Q: What is the target, and where does the binder sit?

A: It is a DNA alkylation repair enzyme from Myroides, possibly a single domain of it. A 77-residue minibinder lays two helices and a loop against a mostly helical site, where small side chains lie among lysines and arginines. All structures and binding effects here are predictions, not measurements.

Q: Here is the target sequence: MIYEILAKGNTSLASRRDIIQQLSKENEVIPILIDFTFDIQSKVNVLASIVLDDLVQENPLLLDDDIERFIHQLPLVRDESVKRLTSKMTIVLVEKRQSLLNATLEEAILDQCLIWLTSETKVATEANAMHIIMRLAAKFPEQAKLIAELIEVRFAAKTPAYQSKARKLLKKVSALK

And here is the starting binder: SPELEDRHVDEVLEEGRRAPDPFDDEEIMEAMDEAYKEVMAAIAAGIPPSEAEAGLSPEERIAYLTRRKLAERRARR

Structure prediction before any mutation:
Amino acid sequence: MIYEILAKGNTSLASRRDIIQQLSKENEVIPILIDFTFDIQSKVNVLASIVLDDLVQENPLLLDDDIERFIHQLPLVRDESVKRLTSKMTIVLVEKRQSLLNATLEEAILDQCLIWLTSETKVATEANAMHIIMRLAAKFPEQAKLIAELIEVRFAAKTPAYQSKARKLLKKVSALK
Amino acid sequence: SPELEDRHVDEVLEEGRRAPDPFDDEEIMEAMDEAYKEVMAAIAAGIPPSEAEAGLSPEERIAYLTRRKLAERRARR
């Protein structure tokens, strides 16, 4: 049972490798990991999101059958680690699976990026949101410009890591026609 | 200056990527934020820099402490 495999493990590199080896013998691994990732009441949601990210980074195709469900569940996430990991997997989708994303899904992704940038969110998730916006900016220039204005207003109060990523985004958006 | 700040950020990111047991950019950025908050808190409290940090600009202190935090995290892996 996939839940039991996760529940006996931890977040260490050795444990995650062992979990992945055990999961290679199971069916429906990706859909079940997605279920746990987005279940805020699950005790394994953080570990499930880490393992799902490990798998997706190695094989970007793994989310293909679940892209719509994954994107529409992004707003459910409350845990800061799960936000970071789901935003990291969203980068994989926009960079390597963009042909499977319609405009409605891309707009839902941009809406979620705005939420991450306007809430109490850690810098890694904010940087991932900015990276996603930069990848979609040419297709959605008006939405990118509005988000860039928000970033400018908040810029001075942010840290150097945020500001470095934000400068790259602002430069890209300023070049849009 | 923004160019000097970005240069220090870029250098720390590149070093973390090249390490034998590399960190992803997200881990490096979280360590940078921790280091930033510590340096800014020390400055606000009037706490002088350590001997290892003496003579460094705030940006250089942040980069130095980021490297220290990543080294500590690697030792715990």
């Amino acid at each position: 049972m996939i839940y039991e495999i996760l529940a006996k493990g931890n977040t260490s590199l050795a444990s995650r490798r062992d979990i992945i080896q055990q999961l290679s013998k199971e069916n429906e691994v990706i859909p079940i990991l997605i279920d746990f990732t987005f279940d805020i009441q699950s005790k394994v949601n953080v570990l499930a999101s880490i393992v799902l990210d490990d798998l997706v980074q190695e094989n970007p195709l793994l989310l293909d059958d679940d892209i719509e469900r994954f994107i529409h569940q992004l707003p459910l996430v409350r845990d800061e680690s799960v936000k970071r990991l789901t935003s990291k997997m969203t980068i994989v989708l926009v960079e390597k699976r963009q042909s499977l994303l319609n405009a409605t899904l891309e707009e839902a992704i941009l809406d979620q990026c705005l939420i991450w940038l306007t809430s109490e969110t850690k810098v890694a998730t904010e940087a991932n949101a900015m990276h996603i916006i930069m990848r979609l900016a040419a297709k959605f220039p008006e939405q990118a410009k509005l988000i860039a204005e928000l970033i400018e207003v908040r810029f001075a109060a942010k840290t150097p890591a945020y500001q470095s990523k934000a400068r790259k985004l602002l430069k890209k958006v300023s070049a849009l026609k | 200056s923004p160019e000097l700040e970005d240069r220090h950020v870029d250098e720390v990111l590149e070093e973390g990527r090249r390490a034998p047991d590399p960190f992803d950019d997200e881990e490096i950025m979280e360590a940078m934020d921790e280091a930033y908050k510590e340096v800014m808190a020390a400055i606000a409290a009037g706490i002088p820099p350590s001997e290892a940090e003496a003579g460094l600009s705030p940006e250089e202190r942040i980069a130095y402490l980021t490297r220290r935090k990543l080294a500590e995290r690697r030792a715990r892996r």

Would P to D at position 2 hurt how this binder sticks to the target?

A: Yes, it's predicted to hurt badly. P2, in the binder's first helix, rests against target R167. Aspartate could in principle pair with that arginine, but the variant has no reliable placement, so the cause is unclear.

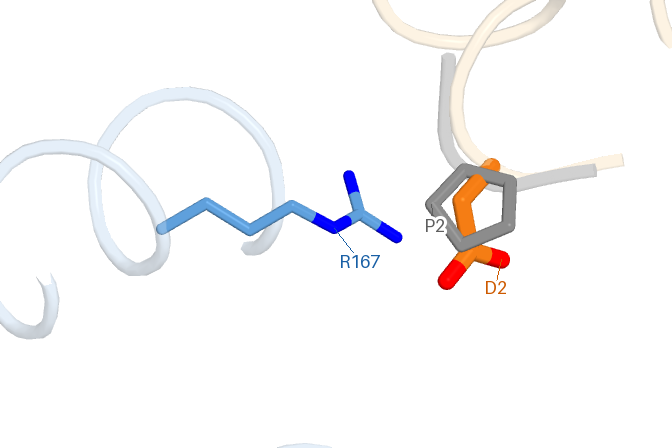
P to D at position 2 near target R167, overlaid on the earlier pose, with the old side chain gray, the new orange and target residues blue. Dashes in these pictures mark polar contacts in a single prediction; the description keeps to bonds found in a majority of the models.

Q: What happens to affinity when P to D at position 2 comes with D to Q at position 6?

A: Predicted affinity falls sharply. Binder D6 touches target S164 and forms a salt bridge with R167, which neutral glutamine cannot keep. No dependable pose emerges, and since the first substitution is damaging alone, the second's share is unknown.

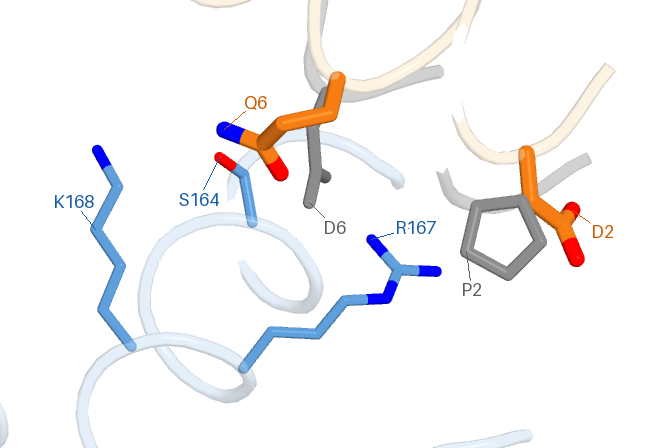
P to D at position 2 and D to Q at position 6, overlaid on the earlier pose, with target S164, R167 and K168.

Q: Does E to I at position 30 weaken binding?

A: Yes, greatly, in the prediction. E30, in the binder's second helix, lies against target K122 and A124 and hydrogen-bonds to the A124 backbone. Isoleucine's side chain cannot make that bond, which may be why the variant finds no settled position.

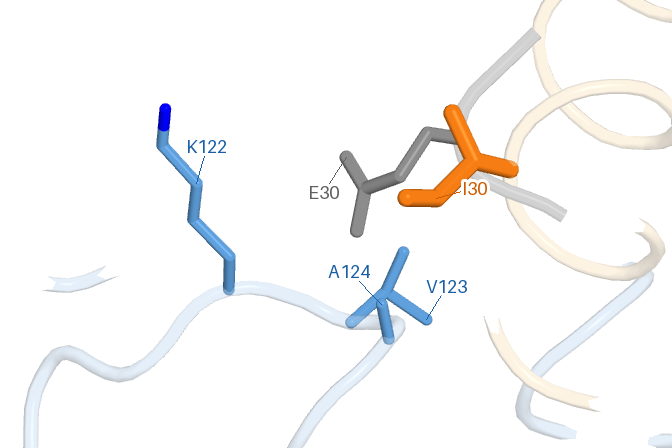
E to I at position 30, with target K122, V123 and A124.

Q: Is binding diminished with V to M at position 9 and Y to L at position 36?

A: Yes, computed binding is much diminished. Binder V9 and Y36 both meet target P160, with V9 also touching S164 and Y36 touching T159. The replacements may fit the proline less well, but their placement is uncertain and their effects cannot be separated.

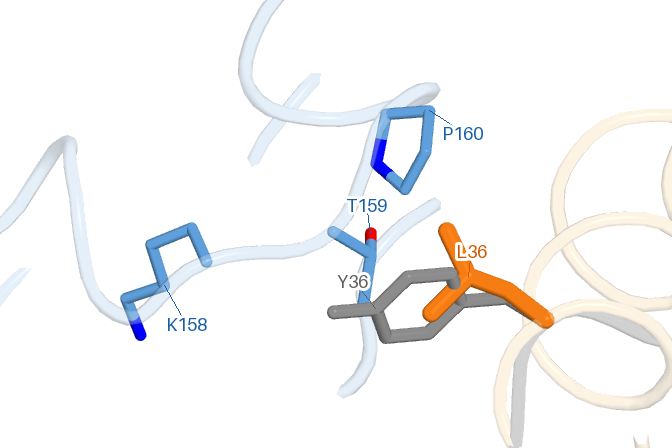
Y to L at position 36, overlaid on the earlier pose, with target K158, T159 and P160.

Q: Would swapping the running best for the variant with Y to M at position 36 improve our hit?

A: No, it's a predicted setback, without a trustworthy pose. Flexible methionine may cover target T159 and P160 less well than a flat ring does. The start remains the running best.

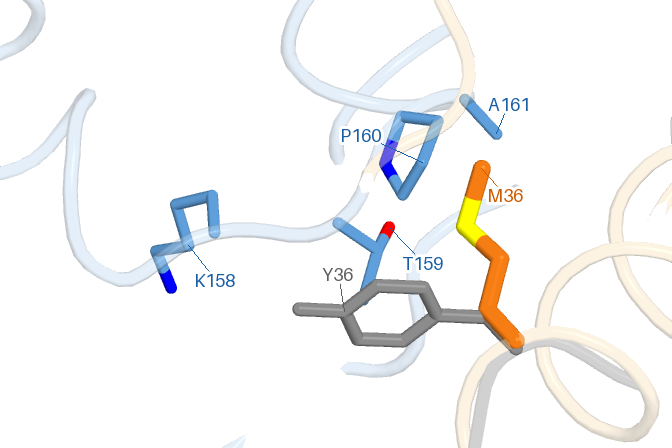
Y to M at position 36, overlaid on the earlier pose, with target K158 through A161.

Q: Is the variant with V to F at position 9 a stronger binder?

A: Yes, it's predicted to be far stronger, and becomes the running best. Phenylalanine touches target P160 and S164 as valine does, probably filling the space more fully. Elsewhere, binder E26 gains contact with target K122 and a hydrogen bond to the A124 backbone, and binder M29 reaches target V123, though some other packing is lost.

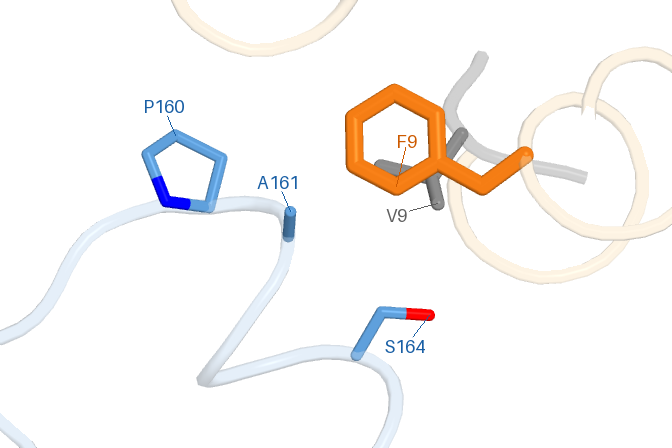
V to F at position 9, with target P160, A161 and S164.

Q: Would D to T at position 25 with E to Q at position 26 hurt binding?

A: Yes, it's expected to hurt a lot. In the binder's second helix, D25 only grazes target A124 and N128, while T25 sits against A124. Binder Q26 keeps the backbone hydrogen bond but loses target K122, and binder M29 loses target A124. Removing two negative charges near a lysine may be the cost.

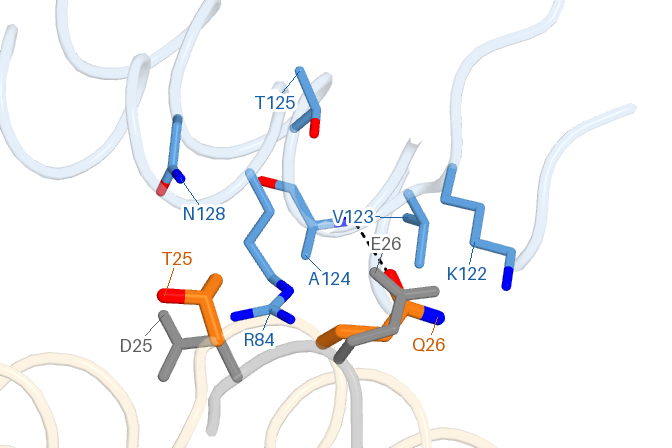
D to T at position 25 and E to Q at position 26, with target R84, K122, A124 and N128.

Q: What happens to affinity with D to F at position 21?

A: Modelled affinity drops steeply. D21, in the binder's loop, only brushes target L13, and the variant cannot be placed reliably. The contacts don't explain this loss.

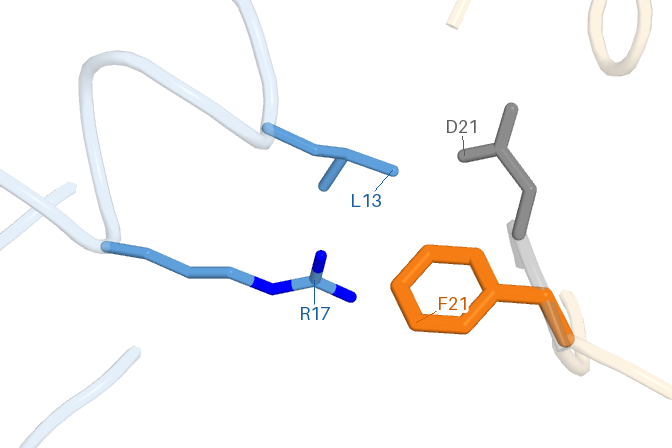
D to F at position 21, with target L13 and R17.

Q: Does Y to R at position 36 weaken binding?

A: Yes, predicted binding is far weaker, with no clear pose. Binder Y36 lies on target P160, and aromatic rings often pack well against proline. Arginine, methionine and leucine all lack such a ring, suggesting that it matters here.

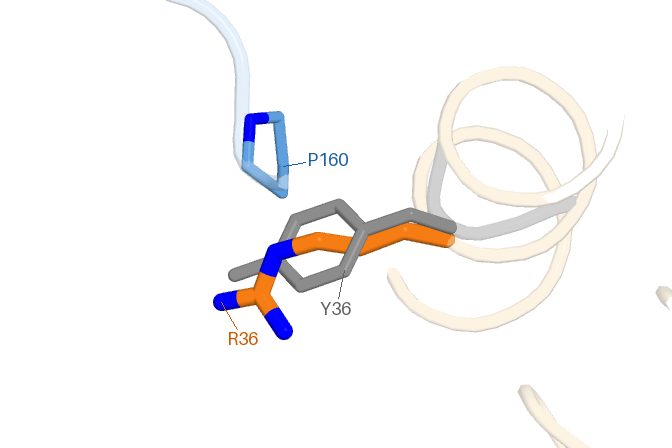
Y to R at position 36, with target P160.

Q: Is binding diminished by D to L at position 33?

A: Yes, severely, by prediction. D33, in the binder's second helix, hydrogen-bonds to target T159 and the A161 backbone. Leucine has a similar shape but would probably leave those polar groups unpartnered, and no convincing pose appears.

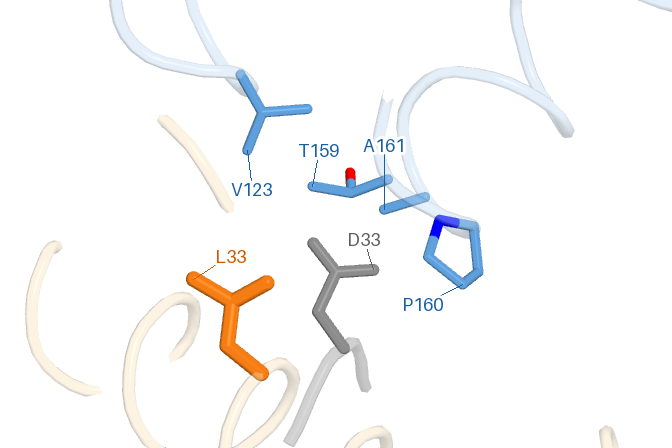
D to L at position 33, overlaid on the earlier pose, with target V123, T159, P160 and A161.

Q: Would adopting M to F at position 32 improve our hit?

A: Yes, it's a predicted improvement, and joins F9 in the running best. On the binder's second helix, M32 hardly reaches target A161, whereas F32 presses against both P160 and A161. The ring likely buries more of this nonpolar patch. Binder F9 meanwhile trades target P160 for K165.

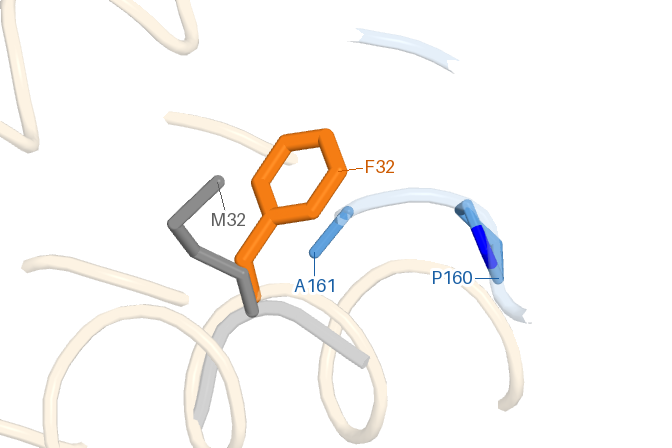
M to F at position 32, with target P160 and A161.

Q: Is the variant with E to L at position 5 and K to R at position 37 a stronger binder?

A: Yes, it's computed to be stronger, and both substitutions carry forward. Binder E5 forms a salt bridge with target R167, which L5 merely skims, and neither side chain at binder position 37 holds a steady target contact. The contacts don't account for the gain, and neither substitution can take sole credit.

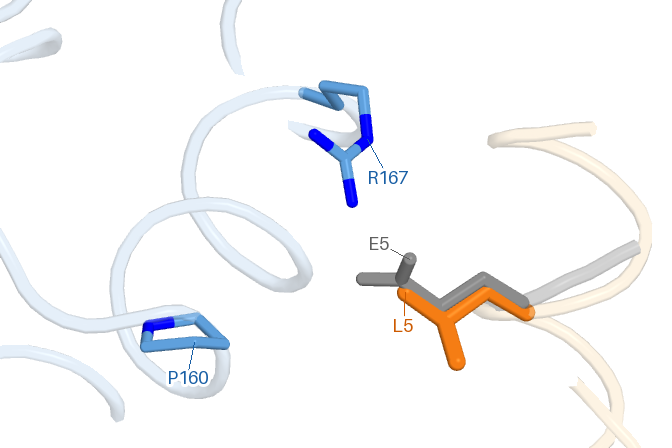
E to L at position 5, with target P160 and R167.

Q: Would F to R at position 9 hurt how the binder sticks?

A: Yes, it's predicted to hurt greatly, leaving the pose uncertain. Binder F9 now nestles against target A161, S164 and K165. Arginine removes the ring and brings positive charge toward a lysine, so poorer packing and repulsion are both plausible.

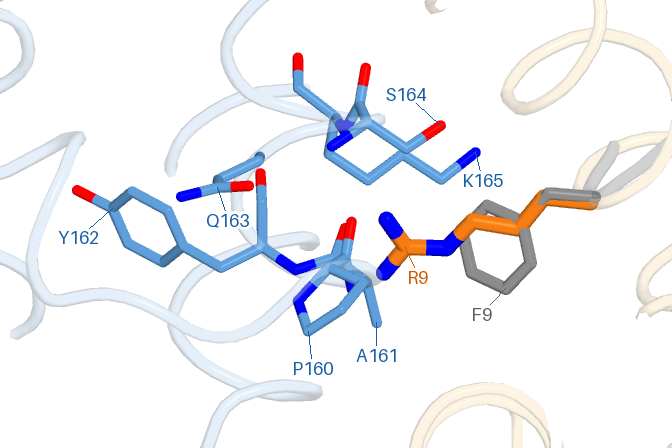
F to R at position 9, overlaid on the earlier pose, with target P160 through K165.

Q: What happens to affinity with D to A at position 25 and D to E at position 33?

A: Expected affinity falls a long way. Binder A25 makes only glancing contact with target A124, while binder E33 keeps the hydrogen bonds to target T159 and A161 and also touches P160. Binder M29 loses target A127. The lost charge or the longer acid could be responsible, but the contacts don't settle it.

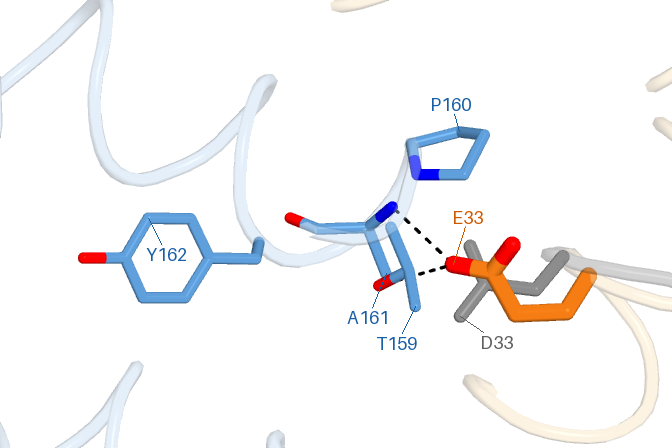
D to E at position 33, with target T159 through Y162.

Q: On the current running best, does P to D at position 2 weaken binding?

A: No, predicted binding looks unaffected, and P2 stays. Binder D2 keeps the contact with target R167 and adds a salt bridge, for no net benefit. The same substitution is very costly in the starting design, so the intervening substitutions may make the interface more tolerant.

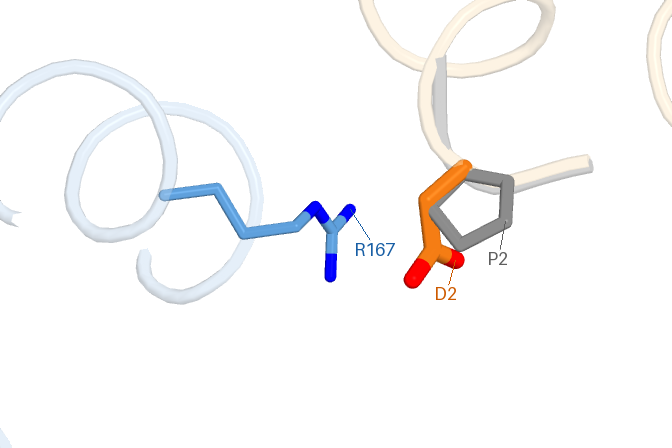
P to D at position 2, with target R167.

Q: Is binding diminished by E to Q at position 26 alone?

A: No, modelled binding is about level, and E26 stays. Glutamine retains the contacts with target K122 and A124 and adds a hydrogen bond to the V123 backbone, so the charge seems dispensable here. That casts suspicion on losing binder D25 in the earlier pair, although the background differs and D25 is never changed alone.

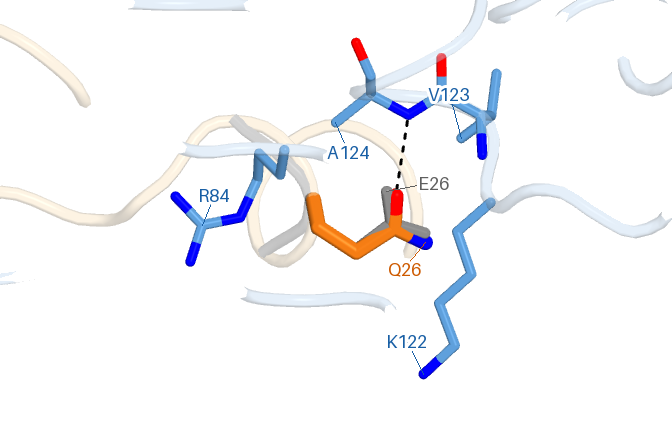
E to Q at position 26, with target R84, K122, V123 and A124.

Q: Would switching to the variant with D to E at position 10 improve our hit?

A: No, it's predicted to be a lateral change, so D10 stays. From the binder's first helix, D10 forms salt bridges with target K165 and K168. E10 keeps only the one to K165, and the binder's own R17 comes near that like-charged lysine, apparently at little cost.

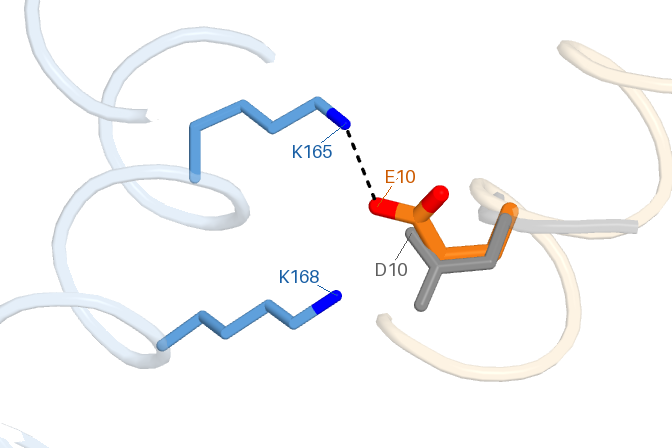
D to E at position 10, with target K165 and K168.

Q: Which design ranks best overall?

A: The one combining E to L at position 5, V to F at position 9, M to F at position 32 and K to R at position 37. It is predicted to bind far better than the start, with a confidently modelled interface.

Its sequence is: SPELLDRHFDEVLEEGRRAPDPFDDEEIMEAFDEAYREVMAAIAAGIPPSEAEAGLSPEERIAYLTRRKLAERRARR

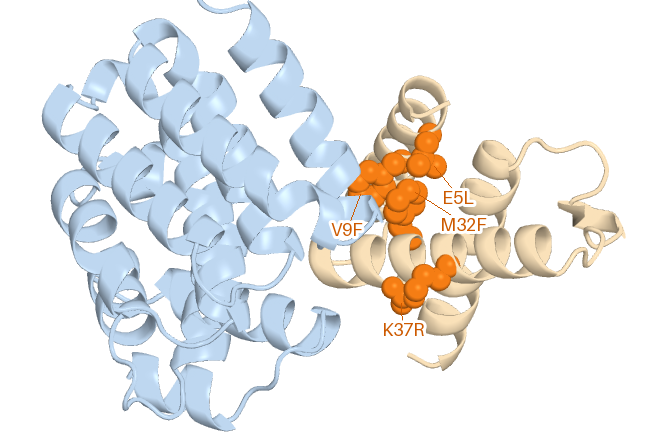
The final complex, with the target pale blue, the binder pale orange and side chains that differ from the start as orange spheres.

Q: What does this target want from a binder?

A: The predictions favor aromatic rings at binder positions 9, 32 and 36, gathered around target P160 and A161, and aspartate at 33 to hydrogen-bond with target T159 and the A161 backbone. In the favored design, binder M29 spans target V123, A124, A127 and A161, while binder D6, D10 and D24 pair with the surrounding arginines and lysines. Glutamate or glutamine suits position 26, and either acid suits 10.

They disfavor arginine at binder position 9, losing the ring at 36, and hydrophobic replacements for the acids at 21, 30 and 33. Less certainly, they favor keeping binder D25, and proline is the safer choice at position 2.